Designing an antibody Fv against the addiction module toxin RelE from Bdellovibrionales

Target sequence: MNHVVWNQKVLKELRSFPEEVKDQLGFLIYRLQLGENVGMPQSRSMSSLGMGCHELRVKDKSGIFRVFYYLKIKDKVLIFHAFQKKTEKTSAKDLEQGKKNLKEMLNEKV

Starting Fv, numbered sequentially along each chain: VH: EVQLVESGGGLVQPGGSLRLSCAASGFDFSNYQYHWVRQSPGKGLEWVARIQVMLESIRYADSVKGRFTISADTSKNTAYLQMNSLRAEDTAIYYCSRDSRESYQTLKYWGQGTLVTVSS VL: DIQMTQSPILLSASVGDRVTITCRASQDIGNNLAWYQQRTNGSPRLLIYSASKLASGVPSRFSGSRSGTDFTLTISSLQPEDEADYYCQQDRSSKVTFGAGTKVEIK

Computed backbone of the complex, before any changes:
């Protein structure tokens, strides 16, 4: 069983998502807690963020949503960024914010 | 040891309100879903509402939507069901239940139930 | 919404009998089905999850199976303490639904 780790800023963003999106994300995060590998179309590796980084992929009528997570710590899943996509391509802002958040989480007691 | 204890049931007139509480202990409260399931006297089980505490993801049965509000307070390890505009058909034993984590929305842990009677 | 049709409504059997209760889903739910027992004046108790997996602490005389949208709970040798109501429940949808229940009585 994996323990999910996040901070209040990321959790606040997740809680702001539409209800249908949160329901789908809740199920996917549950699978990650069980130690399941989640693959396409619901998850993919994110080499642009570094080794061990992945994104959860959810959409509904309100838009497209992404959640970055990290798997390289034993028995933990670090959820380090969440956002709604405003364009087809993930913005440089979201990639940079994700990298910053992950660095902060890895430097904390994890 | 997982424990769920419901409280707040009682006798209320039609149109009235009650708040049910489900006090949880013996585990990490925030990592689970909490469900309310009711059972009218001599009848079967009827699902009422669910909250995923961590994401604050909420679902209601159509029969209660707009009248009932499910919530959770992580500082008190307690889930709540605020019941407004109560009707005679809301008369039931209300159970609080928590998911198993072995299957999504499978209800492994149950409280003892609390009786709500809606009558003139 | 996904509807669960449960049968029989009432089943009367003797101790030692093999008892079978069925539940049909209105659409494909995969293995997303659980079975519950509720004794008189008791809270529901999880017996089977994921259609066929035995919950912890449940006697091995209980088993579950699936054929398409048809699900079966079997008690291989009915015991006096198995006198109860039994419910199926789907967990495929975000809105949970239960079957109407089956009362099992000892003759």
């Amino acid at each position: 069983m994996n323990h999910v780790v996040w901070n209040q800023k990321v959790l606040k963003e997740l809680r702001s998502f539409p209800e249908e999106v949160k329901d789908q994300l809740g199920f996917l995060i549950y699978r990650l807690q069980l130690g399941e590998n989640v693959g396409m179309p619901q998850s993919r590796s994110m080499s642009s963020l570094g080794m061990g980084c992945h994104e959860l992929r959810v959409k509904d009528k309100s838009g497209i949503f992404r959640v970055f997570y990290y798997l390289k710590i034993k028995d933990k899943v670090l959820i380090f960024h969440a956002f709604q996509k405003k364009t087809e391509k993930t913005s440089a802002k979201d990639l940079e914010q994700g990298k910053k958040n992950l660095k902060e989480m890895l430097n904390e007691k994890v | 040891e997982v424990q769920l204890v419901e409280s707040g049931g009682g006798l209320v007139q039609p149109g009235g309100s009650l708040r049910l509480s489900c006090a949880a202990s013996g585990f990490d409260f925030s990592n689970y879903q909490y469900h309310w399931v009711r059972q009218s006297p001599g009848k079967g089980l009827e699902w009422v509402a669910r909250i995923q505490v961590m994401l604050e993801s909420i679902r209601y049965a159509d029969s209660v939507k707009g009248r009932f509000t499910i919530s959770a307070d992580t500082s008190k390890n307690t889930a709540y069901l605020q019941m407004n505009s109560l009707r005679a058909e809301d008369t039931a034993i209300y159970y609080c239940s928590r998911d198993s984590r072995e299957s999504y929305q499978t209800l492994k842990y149950w409280g003892q139930g609390t009786l709500v009677t809606v009558s003139s | 919404d996904i509807q669960m049709t449960q049968s029989p409504i009432l089943l009367s059997a003797s101790v030692g009998d093999r008892v079978t209760i069925t539940c049909r889903a209105s659409q494909d739910i995969g293995n997303n089905l659980a079975w519950y027992q509720q004794r008189t004046n008791g809270s529901p108790r999880l017996l089977i999850y994921s259609a066929s997996k035995l919950a912890s602490g449940v006697p091995s005389r209980f088993s579950g199976s699936r054929s398409g949208t048809d699900f079966t709970l079997t008690i291989s040798s009915l015991q006096p303490e198995d006198e109860a109501d039994y419910y199926c429940q789907q967990d495929r949808s975000s809105k949970v639904t239960f079957g109407a229940g089956t009362k099992v009585e000892i003759k």

All structures and binding outcomes here are computed predictions, not laboratory measurements.

1. Is heavy-chain S57Y with light-chain S94T a predicted upgrade over the starting sequence? No, it is a large downgrade. Heavy-chain S57 hydrogen-bonds to target E19 and rests against K22, while light-chain S94 only grazes target D23. The variant cannot be placed reliably, so its contacts are unknown. Tyrosine may be too bulky beside the target helix, but neither change is tested alone, and both are dropped.

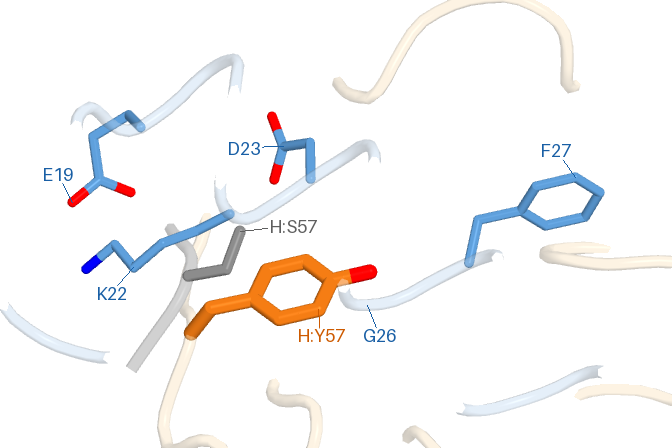
Heavy-chain S57Y near target E19, K22 and D23, with the old side chain gray, the new one orange and target residues blue. Each close-up shows one of several predicted models, with close polar atoms joined by dashes; the text counts only contacts that most of the models share.

2. Is predicted binding lost with heavy-chain E56L/R101F? No, it is preserved. L56 gives up a salt bridge to target R15 but still lies against it. F101 keeps the backbone hydrogen bond to target Y30 and adds packing against M1, Q33 and L34. The added packing may offset the lost charge pair. The parent sequence, meaning the best design so far, stays unchanged.

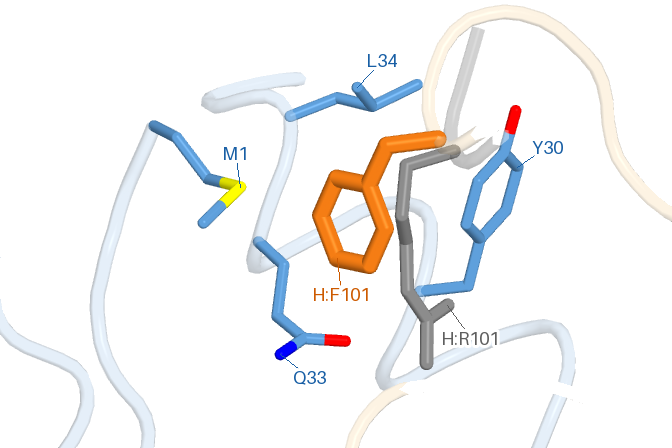
Heavy-chain R101F with target M1, Y30, Q33 and L34.

3. What would you anticipate for binding from heavy-chain N31S/S57G? An improvement is predicted. S31 turns a glancing contact with target Q33 into a hydrogen bond, while G57 loses serine's bond to target E19. Heavy-chain Q52 gains a hydrogen bond to the target K22 backbone, and light-chain S94 gains one to target D23, although heavy-chain R59 loses its salt bridge to target E19. Either change could be responsible, and both enter the parent sequence.

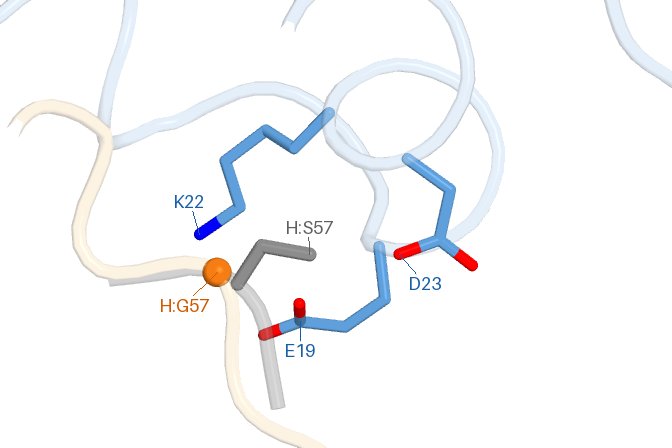
Heavy-chain S57G beside target E19, K22 and D23.

4. Is the computed effect of heavy-chain M54F/E56L on affinity positive, negative or null? Negative, so neither is kept. M54 touches target V4, W6 and I29, whereas F54 here keeps only W6 and I29. L56 again forfeits the salt bridge to target R15, a loss that may matter more without the added packing of variant 2.

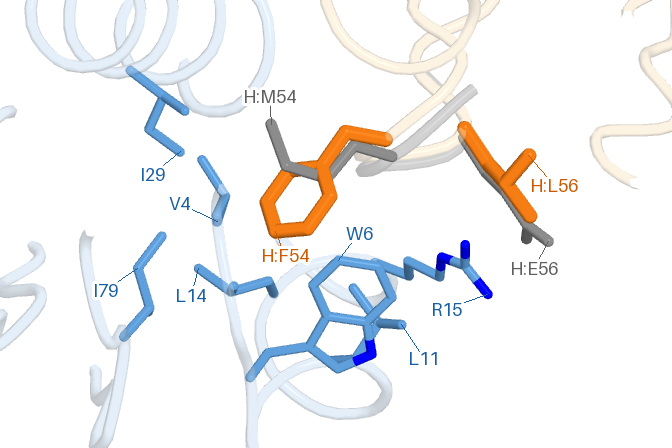
Heavy-chain M54F/E56L among target V4, W6, R15 and I29.

5. Does heavy-chain R50K/Y104K retain less predicted affinity than the parent sequence? Yes, far less, and it is discarded. K50 preserves the salt bridge to target D23, though heavy-chain Q52 loses its hydrogen bond. Y104 lies against target G26, F27 and Y30 and hydrogen-bonds to the F27 backbone. K104 keeps only the F27 packing and brings a positive charge close to target R31. Lost aromatic contact and repulsion are plausible causes, but R50K may contribute.

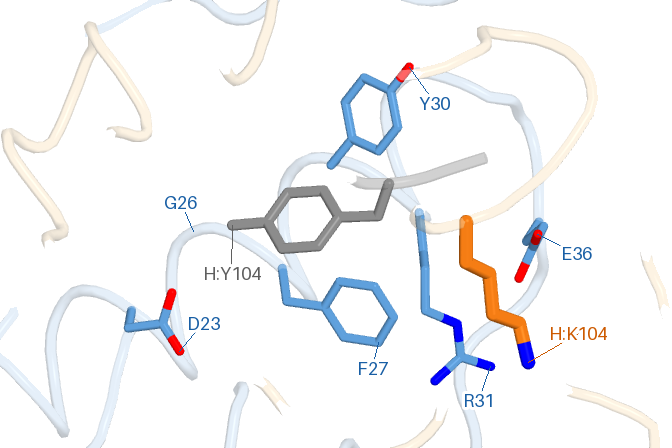
Heavy-chain Y104K with target G26, F27, Y30 and R31.

6. Is heavy-chain Y32F/S103A modelled as a stronger binder than the parent sequence? No, they are about equivalent, and the parent stands. Heavy-chain position 32 has no consistent target contact with either ring. S103 only brushes target Y30, while A103 makes a backbone hydrogen bond to it, which needs no serine hydroxyl. Heavy-chain R101 also reaches target M1, with no evident benefit.

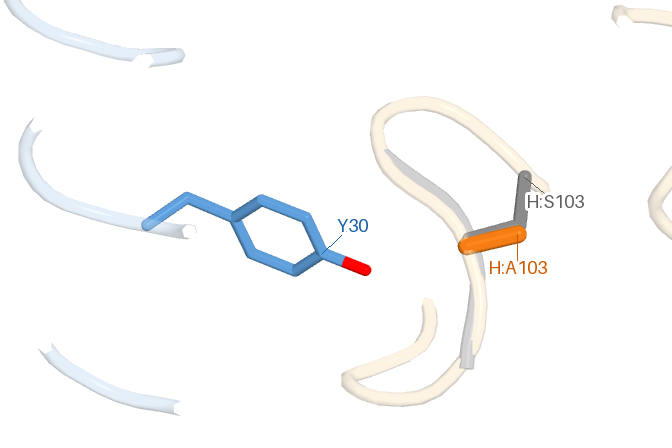
Heavy-chain S103A next to target Y30.

7. Is heavy-chain L55W an upgrade for predicted binding? No, it is a steep downgrade, and leucine stays. L55 nestles among target L14, K22, L25 and I29. Tryptophan keeps L14 and K22 but trades the other two for W6 and G26. The salt bridge from heavy-chain E56 to target R15 disappears, as do hydrogen bonds from heavy-chain Q52 and R101. The large ring probably fits poorly between these helices and displaces its neighbours.

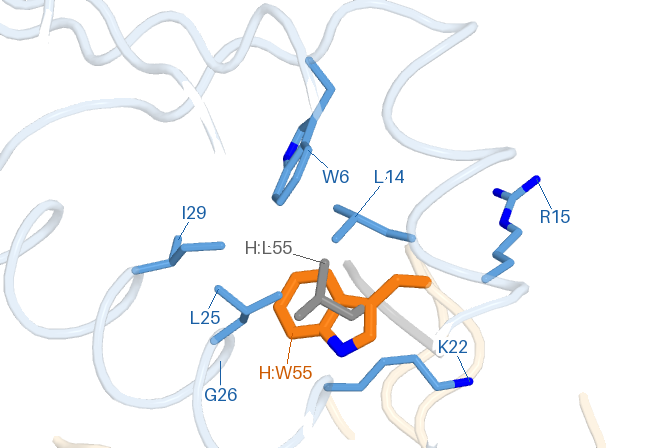
Heavy-chain L55W among target W6, L14, K22, L25, G26 and I29.

8. Is binding expected to be lost with heavy-chain M54F/I58V? No, it holds roughly level, and the parent sequence remains. Of methionine's packing partners, target V4, W6 and I29, F54 keeps only W6. The hydrogen bonds from position 54 to target R15 and from position 58 to target E19 survive, presumably because they use the backbone.

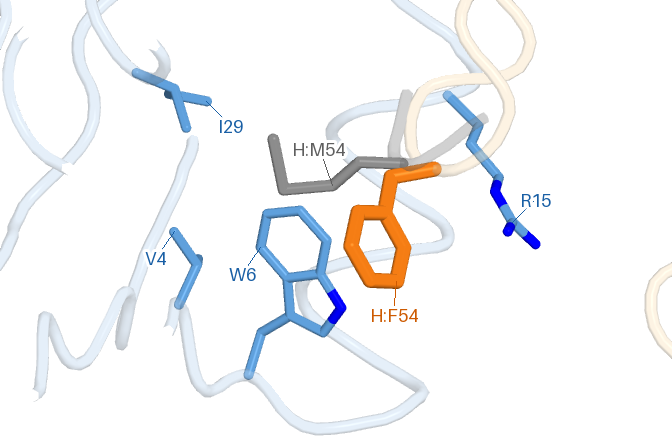
Heavy-chain M54F with target V4, W6, R15 and I29.

9. If you try heavy-chain L55H, what do you anticipate for binding? A large predicted decline, so it is dropped. Leucine contacts target L14, K22, L25 and I29, but the histidine variant's placement is too uncertain to assign contacts. A polar ring likely suits this mostly nonpolar site poorly. Together with L55W, this suggests a preference for leucine's aliphatic shape.

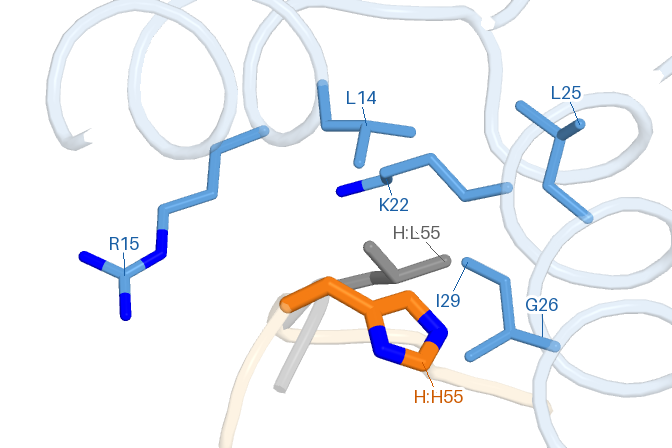
Heavy-chain L55H near target L14, K22, L25 and I29.

10. Is the predicted effect of heavy-chain R50Y on affinity positive, negative or null? Strongly negative, and arginine stays. Its salt bridge to target D23 becomes a hydrogen bond from neutral tyrosine, and heavy-chain Q52 loses its bond to the target K22 backbone. This single change suggests that D23 favors a positive partner here, although the ring's shape may also interfere.

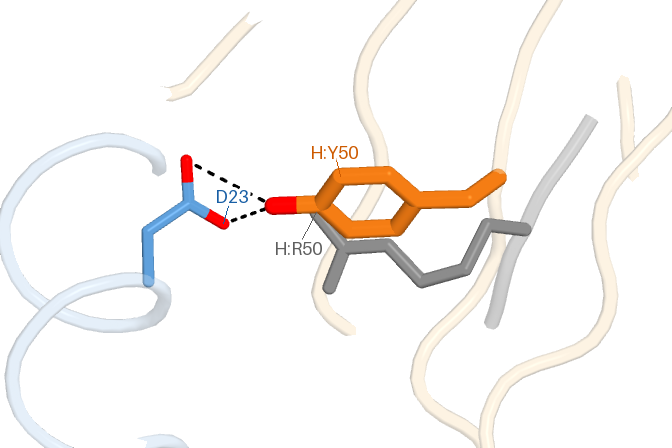
Heavy-chain R50Y beside target D23.

11. Does heavy-chain Y34M/M54F retain less computed affinity than the parent sequence? No, it holds more, and both changes are carried forward. F54 keeps methionine's contacts with target V4, W6 and I29 and adds L11 and I79, while heavy-chain R101 gains target M1. Neither Y34 nor M34 steadily touches the target. Because M54F brings no gain in variants 4 and 8, M34 may help seat the ring indirectly, but the credit belongs to the pair.

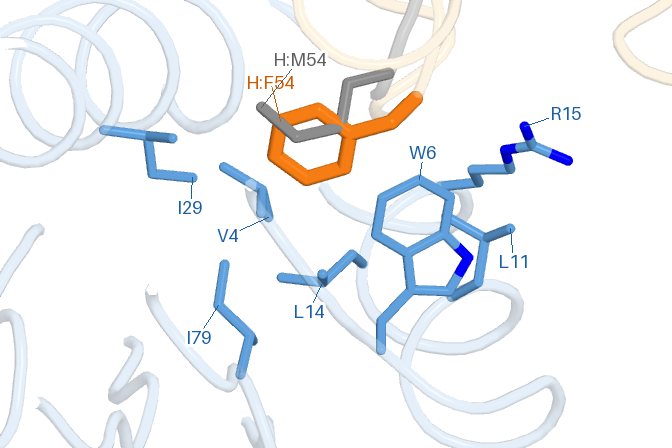
Heavy-chain M54F among target V4, W6, L11, I29 and I79.

12. Is heavy-chain R50Y/E56Q predicted to bind more strongly than the parent sequence? No, far more weakly, and it is set aside. Y50 again replaces the salt bridge to target D23 with a hydrogen bond. Q56 still leans on target R15 but loses both that salt bridge and the backbone bond to K22. R50Y is already very costly alone, so the share due to E56Q is unclear.

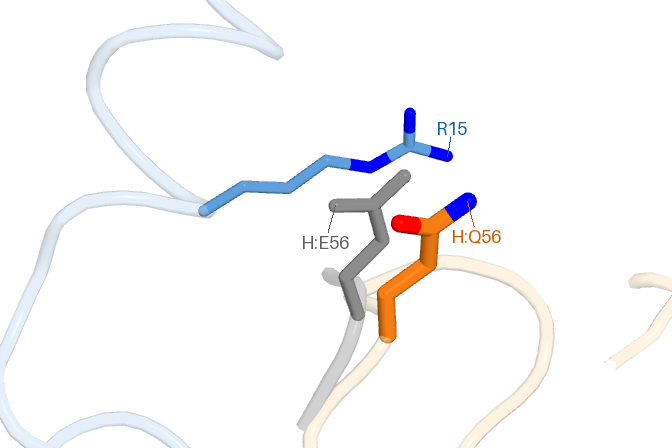
Heavy-chain E56Q next to target R15.

13. Is heavy-chain K108E an upgrade in modelled binding? No, it is a sideways move and is not kept. Neither lysine nor glutamate at this CDR-H3 position makes lasting contact with the target, which probably explains why reversing the charge matters so little.

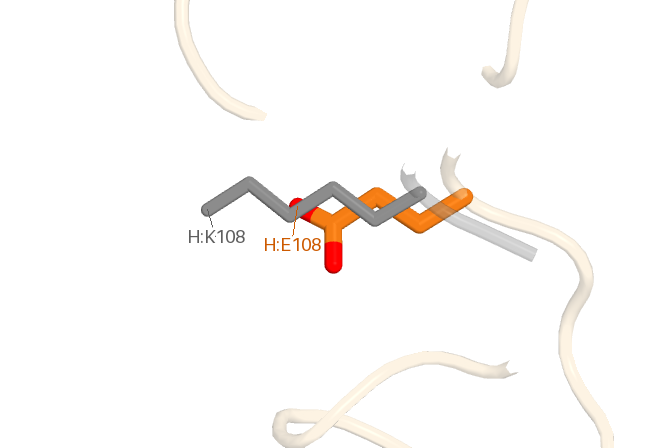
Heavy-chain K108E, with no target residue close enough to draw.

14. Is predicted binding lost with heavy-chain Q52I? No, it is gained, and I52 joins the parent sequence. Glutamine hydrogen-bonds to the target K22 backbone, whereas isoleucine only skims K22 and G26. The contacts do not explain the gain. The result does caution against blaming the earlier declines on the loss of that hydrogen bond.

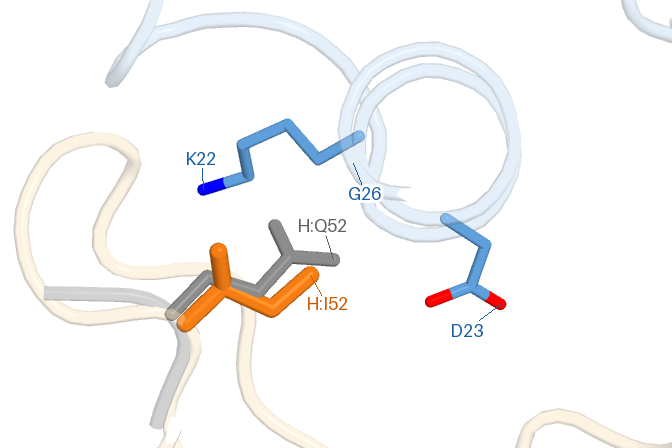
Heavy-chain Q52I with target K22, D23 and G26.

15. What binding outcome would you anticipate from heavy-chain R59F? A decline is predicted, so arginine stays. F59 rests against target E19 and D23 but cannot replace the salt bridge to D23. Light-chain S94 also loses its hydrogen bond to that residue, and heavy-chain S30 and F54 lose contact with target W6 and L11, respectively. A nonpolar ring seems a poor match for this acidic patch.

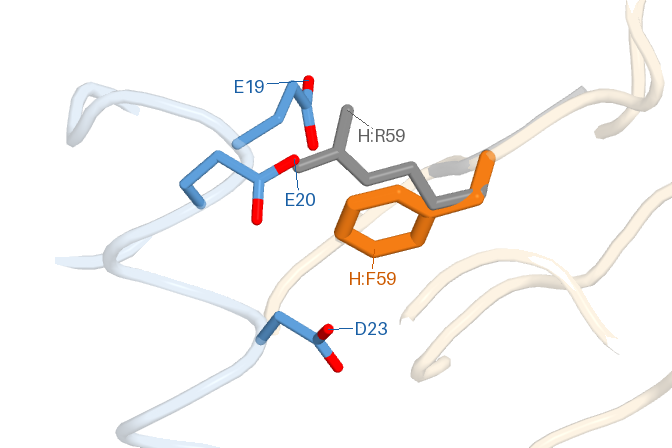
Heavy-chain R59F beside target E19, E20 and D23.

16. Is the expected effect on affinity of heavy-chain F54L with light-chain S94T positive, negative or null? Essentially null, and the parent sequence stands. Heavy-chain L54 keeps target W6 and L11 and the backbone bond to R15, but loses I29. Light-chain T94 touches target D23 without serine's hydrogen bond. Tolerance of S94T here points to S57Y as the likelier problem in variant 1.

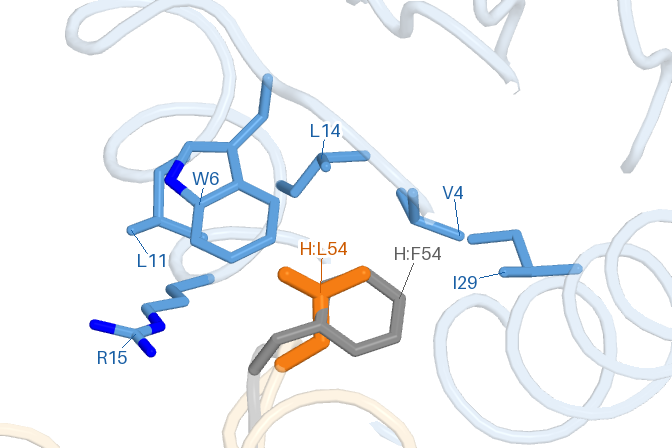
Heavy-chain F54L among target W6, L11, R15 and I29.

The best design overall is variant 14, carrying heavy-chain N31S/Y34M/Q52I/M54F/S57G. It is predicted to bind far better than the starting Fv, and its interface is modelled with confidence.

Final sequence: VH: EVQLVESGGGLVQPGGSLRLSCAASGFDFSSYQMHWVRQSPGKGLEWVARIIVFLEGIRYADSVKGRFTISADTSKNTAYLQMNSLRAEDTAIYYCSRDSRESYQTLKYWGQGTLVTVSS VL: DIQMTQSPILLSASVGDRVTITCRASQDIGNNLAWYQQRTNGSPRLLIYSASKLASGVPSRFSGSRSGTDFTLTISSLQPEDEADYYCQQDRSSKVTFGAGTKVEIK

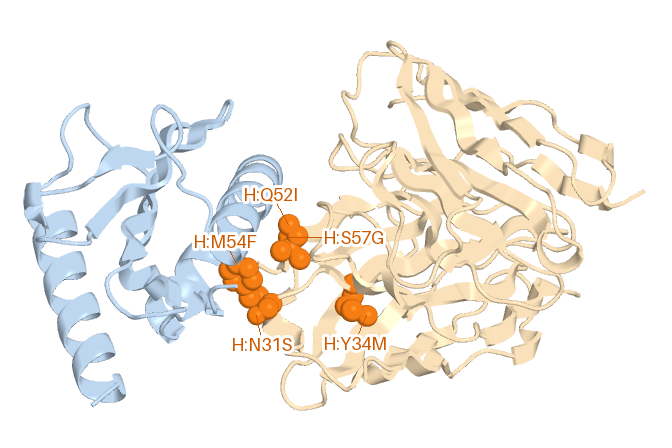
The whole final complex, with the target pale blue, the binder pale orange and side chains that differ from the start as orange spheres.

The predictions favor a binder that pairs hydrophobic packing with complementary charge, mostly through CDR-H2. They favor leucine at heavy-chain 55, against target L14 and L25, and a hydrophobic residue at heavy-chain 54, against target W6, L11 and I29. Phenylalanine does well there alongside heavy-chain M34, and leucine appears tolerated. Heavy-chain R50 and R59 both pair with target D23. Heavy-chain E56 pairs with target R15, though the evidence that its charge is needed is weaker. In CDR-H3, Y104 supplies an aromatic face for target G26, F27 and Y30. Heavy-chain I52 is also favored, as are the small S31 and G57 taken together.

The predictions disfavor tryptophan or histidine at heavy-chain 55 and aromatic replacements for the arginines at 50 and 59. With less certainty, because each comes with a second change, they also argue against a bulky residue at heavy-chain 57 and a positive charge at heavy-chain 104, near target R31.